Target, the dioxygenase ferredoxin protein (HcaC, bphF): MTRWVKVCKTDELNDGQLLSFDYDDKKIMVVKMQGKIFATDRTCTHEEADLSTGILTEQGVTCPLHLSVFNLENGNPENLPAEKPLETFNIKTNENEIYVEVP

Starting design, an 80-residue minibinder: SYRESDLNPAERELYQRIVATIRNQIARLRDMRAAGVPESEIEAFRQIVRDFIRRMREAIAGDPKLRDLLEPRFRELERQ

Folding the sequences together gives this model.
């Protein structure tokens, strides 16, 4: 059974920003890029780097340790050394608030 | 030429993250060589670094301040 959990207000997440969001044992990041909001695992699948310290561009989020770039829409790594995708989470906005669907 | 103080907050954050990442990769390449990592493995990683630099140059292509400030840093990493 899933639930929608409030992350922040819409005006608290600007384009090009990442937010860390912990829920139970899940380490999530919420990202705004080019007007779209995404939620993914915050841990790089290669060597468990914290992706919230990585580099966010239009190309995705680049892991700061081993430089894999992850697609924000589907979580797929675009290059080695990462081979496993990030888990992604559904996002919705409601009355100027951003929610993430968590298990 | 530009100075870091010419960057707005968003530009400064991106600049700082790229510089920190570059510094880490320079240190990593140095550590790999000191540890005797095989040259083929070092070269495979250097190709990943070159792709990173290419992607960063593309990402900042429209920002003359970031281009000016980061280009020397990219060249330093490329020489590793």
């Amino acid at each position: 059974m899933t639930r929608w959990v409030k992350v922040c207000k819409t005006d608290e997440l600007n384009d090009g920003q990442l937010l860390s969001f912990d829920y139970d044992d899940k380490k999530i990041m919420v990202v705004k890029m080019q007007g779209k909001i995404f939620a993914t695992d915050r841990t790089c699948t290669h060597e468990e780097a914290d992706l919230s310290t990585g580099i966010l561009t239009e190309q995705g989020v680049t892991c700061p340790l081993h430089l894999s770039v992850f697609n924000l829409e589907n979580g797929n790594p675009e290059n080695l050394p990462a081979e496993k995708p990030l888990e992604t989470f559904n996002i919705k906005t409601n009355e100027n608030e951003i929610y993430v669907e968590v298990p | 030429s530009y100075r870091e103080s010419d960057l707005n907050p968003a530009e400064r954050e991106l600049y700082q993250r790229i510089v920190a990442t570059i510094r880490n990769q320079i240190a990593r390449l140095r550590d790999m060589r000191a540890a005797g990592v095989p040259e083929s493995e070092i070269e495979a990683f250097r190709q990943i670094v070159r792709d990173f630099i290419r992607r960063m140059r593309e990402a900042i292509a429209g920002d003359p301040k970031l281009r000016d400030l980061l280009e020397p840093r990219f060249r330093e990493l490329e020489r590793q």

The site on the target runs from a helical stretch at Ser52 and Thr53, across strand residues Ile55, Thr57 and Thr62, to the Pro64–Leu65–His66 loop and the strand carrying Leu67 and Val69. It offers both nonpolar side chains and exposed backbone, and the binder lays two helices against it. All structures and binding outcomes here come from computer prediction, with nothing measured. Each trial makes substitutions in the template, meaning the best binder so far, and is compared with it.

Trial 1 makes R17N in the starting design. Arg17, on the binder's first helix, hydrogen-bonds to the backbone of target Ser52, Thr53 and Gly54 and rests against Thr53. Predicted binding is far weaker, and the variant cannot be placed reliably on the target. Asparagine is probably too short to reach that backbone, and it also lacks the positive charge.

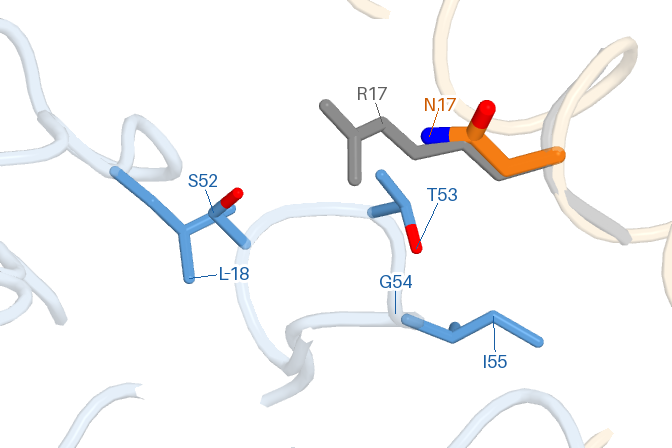
R17N, overlaid on the template's pose near target Ser52, Thr53 and Gly54, with the old side chain gray, the new one orange and target residues blue. These views use one predicted model apiece and draw its polar contacts as dashes; the text follows the consensus of the predictions, so the two can differ.

Trial 2 is Q25L+R55N. On the first helix, Gln25 hydrogen-bonds to the backbone of target Pro64 and Leu65 and touches Leu67. On the second, Arg55 bonds to target Gln59, Thr62 and the Leu67 backbone and lies against Gln59 and Val69. Predicted binding is essentially unchanged, so the template stays. Leu25 keeps only the contact with target Leu67, and Asn55 only the bond from its own backbone to target Gln59. The contacts do not explain why losing the rest costs so little.

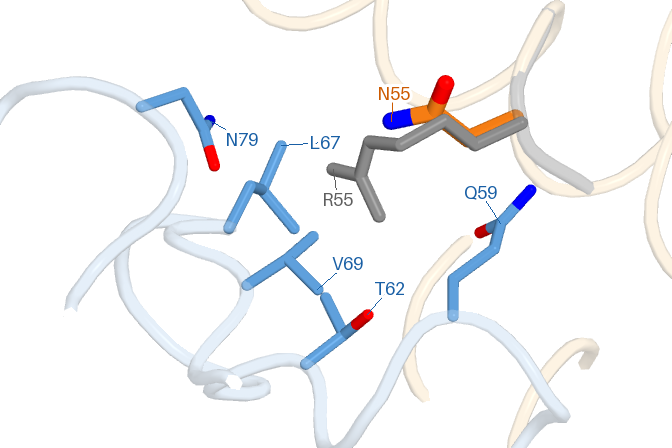
R55N beside target Gln59, Thr62, Leu67 and Val69.

Trial 3, N24I, replaces a first-helix asparagine that has no lasting contact with the target. The result is a predicted gain, and N24I is carried forward. Ile24 brushes target Pro64 and Leu65, while binder Arg17 loses its bond to the target's Thr53 backbone. A nonpolar side chain plausibly suits these nonpolar loop residues better than an amide does, though the contact is light.

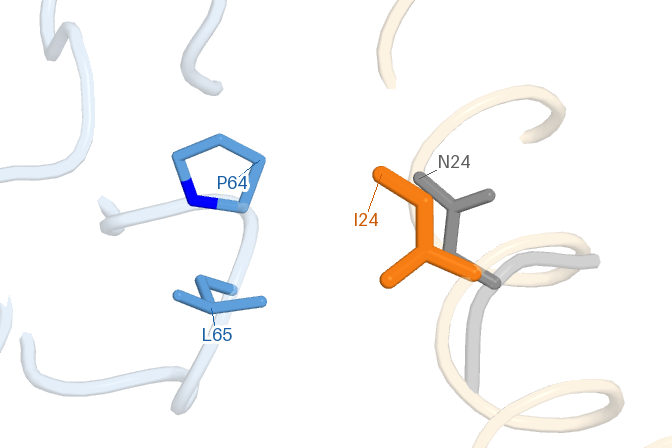
N24I next to target Pro64 and Leu65.

In trial 4, L14R changes a first-helix leucine that grazes target Ile55 and Leu56. The predicted effect is negative. Arg14 makes similarly faint contact, now with target Leu56 and Thr57. It may be unfavorable to put a charge at this partly nonpolar edge without giving it a bonding partner.

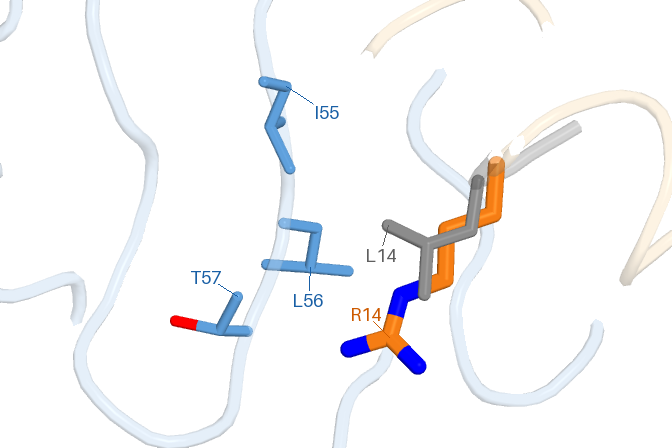
L14R with target Ile55, Leu56 and Thr57.

Trial 5 makes R17L+R28E, both on the first helix. Arg17 bonds to the backbone of target Ser52 and Gly54 and touches Thr53, while Arg28 bonds to the target's Leu65 backbone and to His66, which it also lies against. There is a large predicted loss, and no dependable bound arrangement emerges. Neither leucine nor glutamate can donate a side-chain hydrogen bond to a backbone carbonyl, which is a likely cause, but their separate shares are unknown.

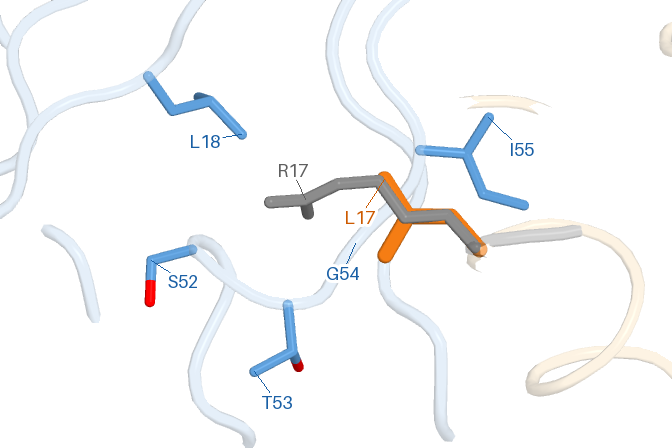
R17L, overlaid on the template's pose, near target Ser52, Thr53 and Gly54.

Trial 6 is R28K+F52V. Arg28 engages target Leu65 and His66, and Phe52, on the second helix, sits against target Ile55, Thr62 and Leu67. Predicted binding is much weaker. Lys28 keeps just the backbone bond to target Leu65, and Val52 reaches only target Leu67. Binder Arg55 also lets go of target Thr62, Leu67 and Val69. Valine may leave a hollow where the ring was, although this trial alone cannot separate the two substitutions.

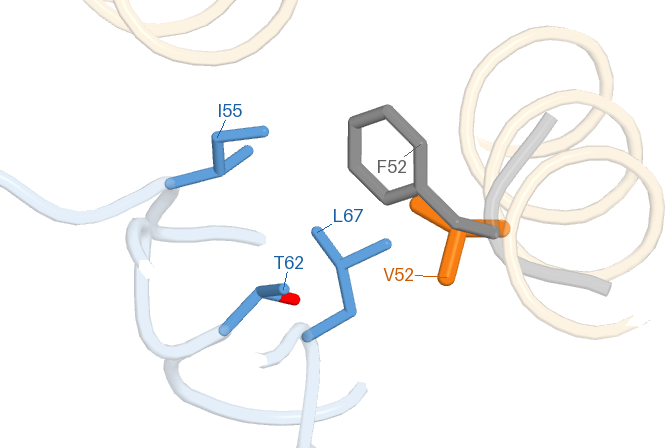
F52V facing target Ile55, Thr62 and Leu67.

Trial 7 tests I18L, at a first-helix isoleucine that leans on target Ile55. It gives a predicted loss. Leu18 still meets the same residue; elsewhere, binder Met56 picks up target Thr57 and binder Arg55 leaves target Val69. The different branching may shift how the helices sit, but the contacts offer no clear cause.

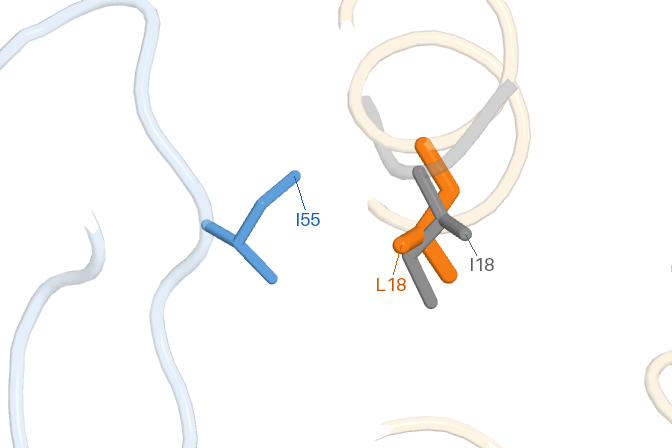
I18L beside target Ile55.

Trial 8 is Q25A+R55S. Gln25 bonds to the target backbone at Pro64 and Leu65 and touches Leu67, while Arg55 bonds to target Thr62 and the Leu67 backbone and rests on Val69. The predicted effect is strongly negative. Neither Ala25 nor Ser55 holds a stable contact with the target. They are smaller than the leucine and asparagine tolerated in trial 2, and presumably leave too much of the surface uncovered.

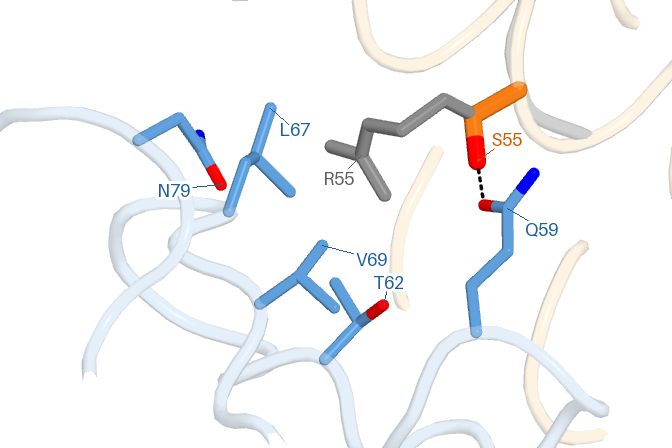
R55S with target Gln59, Thr62, Leu67 and Val69.

Trial 9, Q25W, puts tryptophan in place of the glutamine that meets target Pro64, Leu65 and Leu67. Predicted binding is weaker. Trp25 keeps a bond to the target's Pro64 backbone and lies against Leu65 and Leu67, but the Leu65 backbone bond is gone, as is the bond from binder Arg28 to target His66. The bulky ring seems to disturb the polar contacts along this loop.

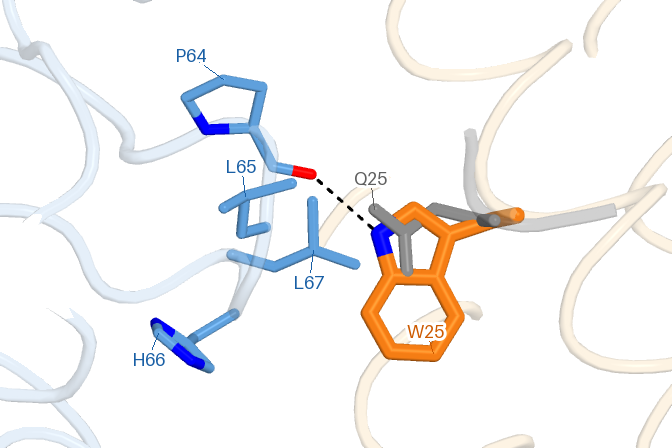
Q25W among target Pro64, Leu65, His66 and Leu67.

Trial 10 makes Q25A alone, at the same glutamine bonded to the target's Pro64–Leu65 backbone. The outcome is a predicted loss. Ala25 has no persistent partner, although binder Phe45 now touches target Leu67. A methyl group probably cannot replace either the bonds or the packing of glutamine. The loss is milder than in trial 8, suggesting that R55S adds a cost of its own there.

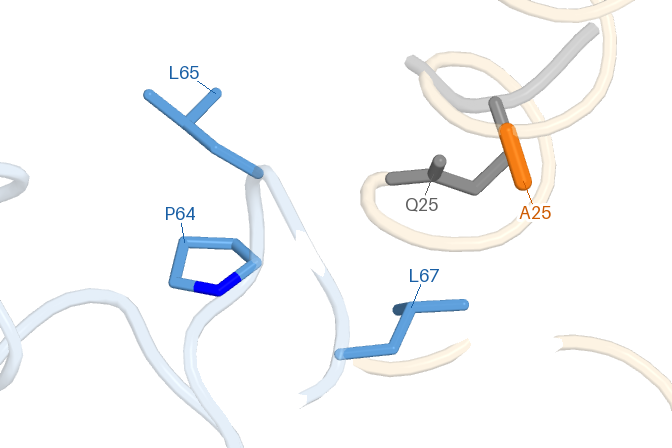
Q25A near target Pro64, Leu65 and Leu67.

In trial 11, Q25F sets phenylalanine where Gln25 contacts target Pro64, Leu65 and Leu67. Predicted binding is far weaker, and the model finds no trustworthy placement for the binder. One reading is that a rigid ring with no hydrogen-bond donor fits poorly here, whereas tryptophan can still donate a bond and leucine is closer to glutamine in size.

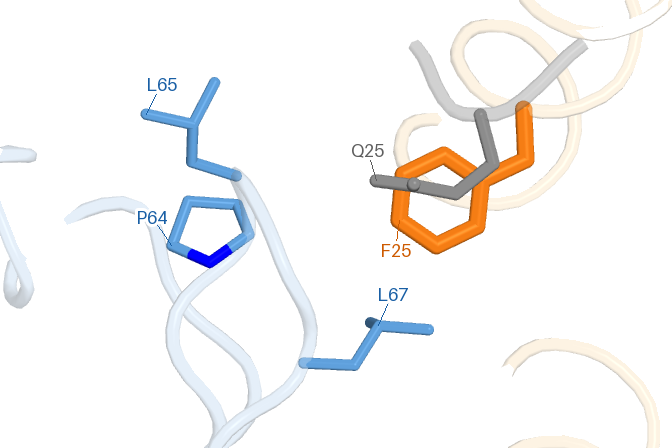
Q25F with target Pro64, Leu65 and Leu67.

Trial 12, S5A, alters a binder loop serine with no regular target contact. The predicted effect is neutral, and the substitution is not kept. Ala5 does not engage the target either, as expected for a position away from the interface.

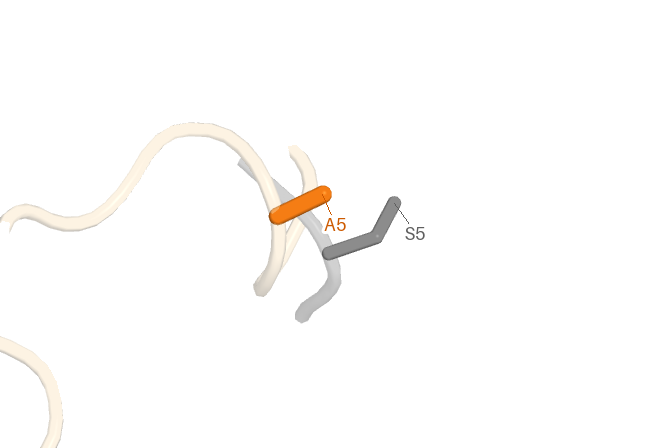
S5A, with no target residue near enough to be drawn.

Trial 13 is F52T, at the ring that spans target Ile55, Thr62 and Leu67. A large predicted loss follows. Thr52 touches only target Leu67, binder Arg55 loses its bonds to target Thr62 and Leu67, and binder Arg17 no longer rests on target Thr53. The resemblance to valine in trial 6 suggests that size is the issue: the ring likely both covers the nonpolar patch and steadies the contacts around it.

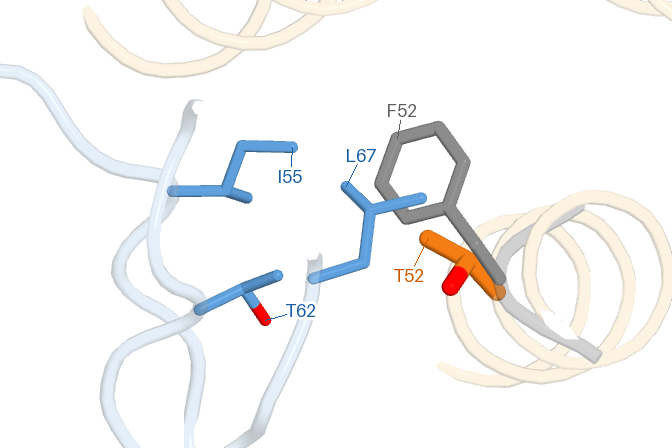
F52T facing target Ile55, Thr62 and Leu67.

Trial 14 makes R28K alone, where Arg28 bonds to the target's Leu65 backbone and both bonds to and lies against His66. Predicted binding is stronger, and R28K joins N24I in the template. Lys28 retains only the bond to target Leu65, so the His66 contacts appear dispensable, though the contacts do not show why lysine is preferred. This result points to F52V as the source of the loss in trial 6.

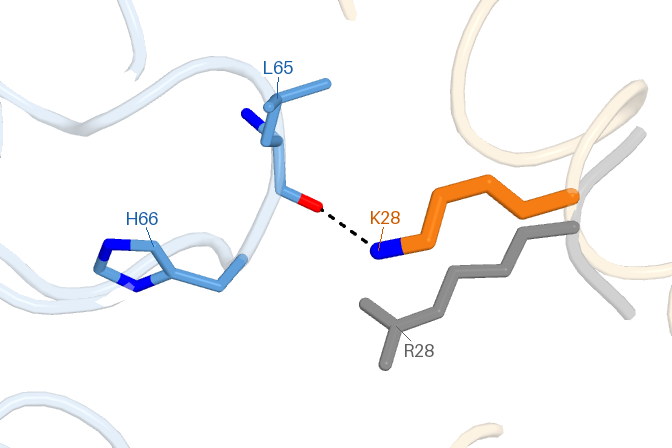
R28K beside target Leu65 and His66.

Trial 15 tests R55M. In this template, Arg55 lies against target Gln59 and Val69 and bonds to the Leu67 backbone. The predicted effect is negative. Met55 still touches target Val69 and bonds through its own backbone to target Gln59, but the Leu67 bond is lost. A polar side chain may be preferred here. That bond is unlikely to be the whole explanation, since asparagine also lacks it in trial 2.

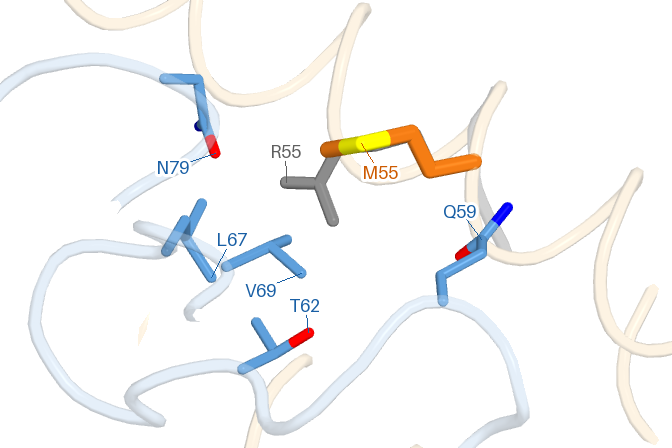
R55M near target Gln59, Thr62, Leu67 and Val69.

Trial 16 is R17K+K28N. Arg17 bonds to the backbone of target Ser52 and Gly54 and rests on Thr53, and Lys28 bonds to the backbone of target Leu65. The pair brings a predicted gain, and both enter the template. Lys17 and Asn28 preserve all of those contacts. Binder Phe45 now meets target His66 and binder Val49 meets target Leu67, while binder Arg55 loses its bond to that leucine's backbone. Smaller donors may let the second helix settle more snugly, but neither substitution can be credited alone.

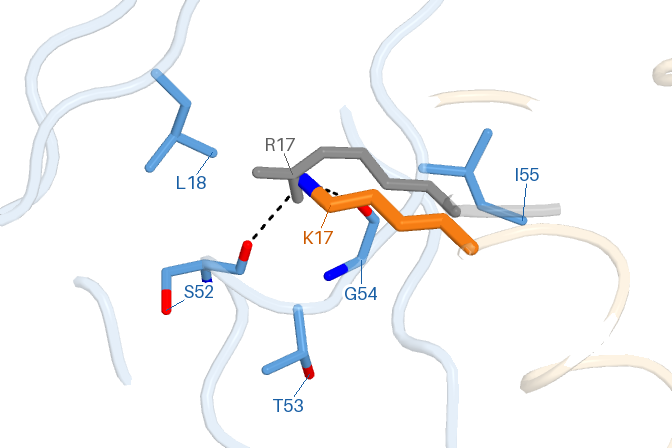
R17K next to target Ser52, Thr53 and Gly54.

Trial 17 makes E13D+I48Y. Glu13, on the first helix, has no sustained target contact, and Ile48, on the second, presses against target Leu67. Predicted binding is much weaker. Asp13 likewise has no partner, Tyr48 lies against target Leu80 and Pro81 instead of Leu67, and binder Arg55 regains its bond to the target's Leu67 backbone. Binder Lys17 loses its hold on target Ser52, Thr53 and Gly54, which may contribute, though either substitution could be responsible.

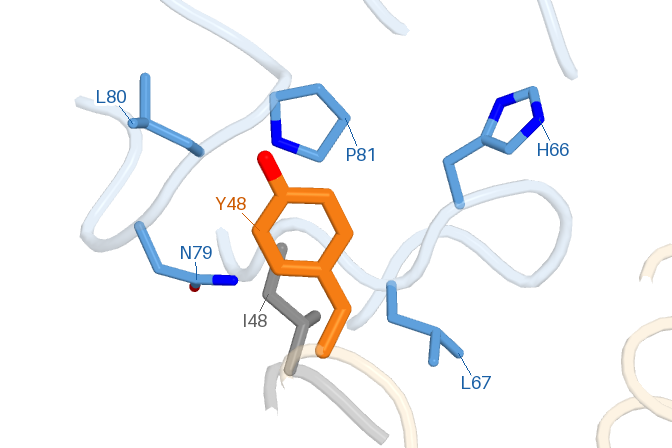
I48Y, from E13D+I48Y, with target Leu67, Leu80 and Pro81.

Trial 18 tests I48Y alone, again replacing the isoleucine that touches target Leu67. The predicted loss is large. Tyr48 moves to target Leu80 and Pro81, and binder Val49 parts from target Leu67, although binder Arg55 recovers its bond to that residue's backbone. I48Y is therefore enough for a large loss even with binder Lys17 in place, probably because tyrosine is too big to fit where isoleucine does.

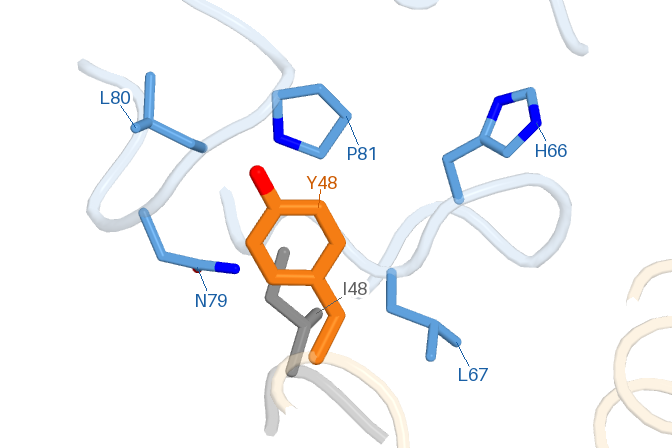
I48Y near target His66, Leu67, Leu80 and Pro81.

The best design overall is that of trial 16. It differs from the start by R17K+N24I+R28N, its predicted binding is far stronger, and its interface is modelled with confidence.

Final sequence: SYRESDLNPAERELYQKIVATIRIQIANLRDMRAAGVPESEIEAFRQIVRDFIRRMREAIAGDPKLRDLLEPRFRELERQ

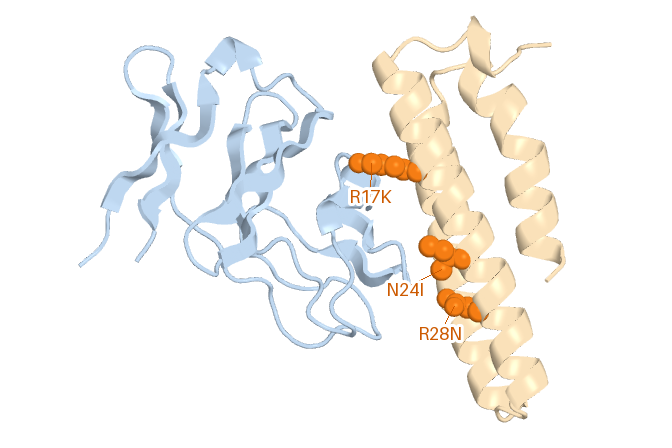
The whole final complex, with the target pale blue, the binder pale orange and the side chains that differ from the start as orange spheres.

Against this target, the predictions favor a nonpolar core flanked by side chains that hydrogen-bond to exposed backbone. The core needs a large ring at binder position 52, where phenylalanine covers target Ile55, Thr62 and Leu67. Around it, binder Ile18, Thr21 and Met56 meet target Ile55, and binder Ile48 and Val49 meet target Leu67. Isoleucine is the preferred residue among those tried at binder positions 18 and 48, and also at 24, where it lies against target Pro64 and Leu65.

On the flanks, the predictions favor a long, positively charged donor at binder position 17 for the target's Ser52 and Gly54 backbone, glutamine at 25 for the target's Pro64 and Leu65 backbone, and a donor such as lysine or asparagine at 28 for target Leu65. Arginine suits binder position 55, although asparagine is tolerated there when paired with leucine at 25. The binder changes they disfavor are small residues at 52, tyrosine at 48, alanine or aromatic rings at 25, methionine or probably serine at 55, leucine at 18, arginine at 14, and a shorter, uncharged side chain at 17.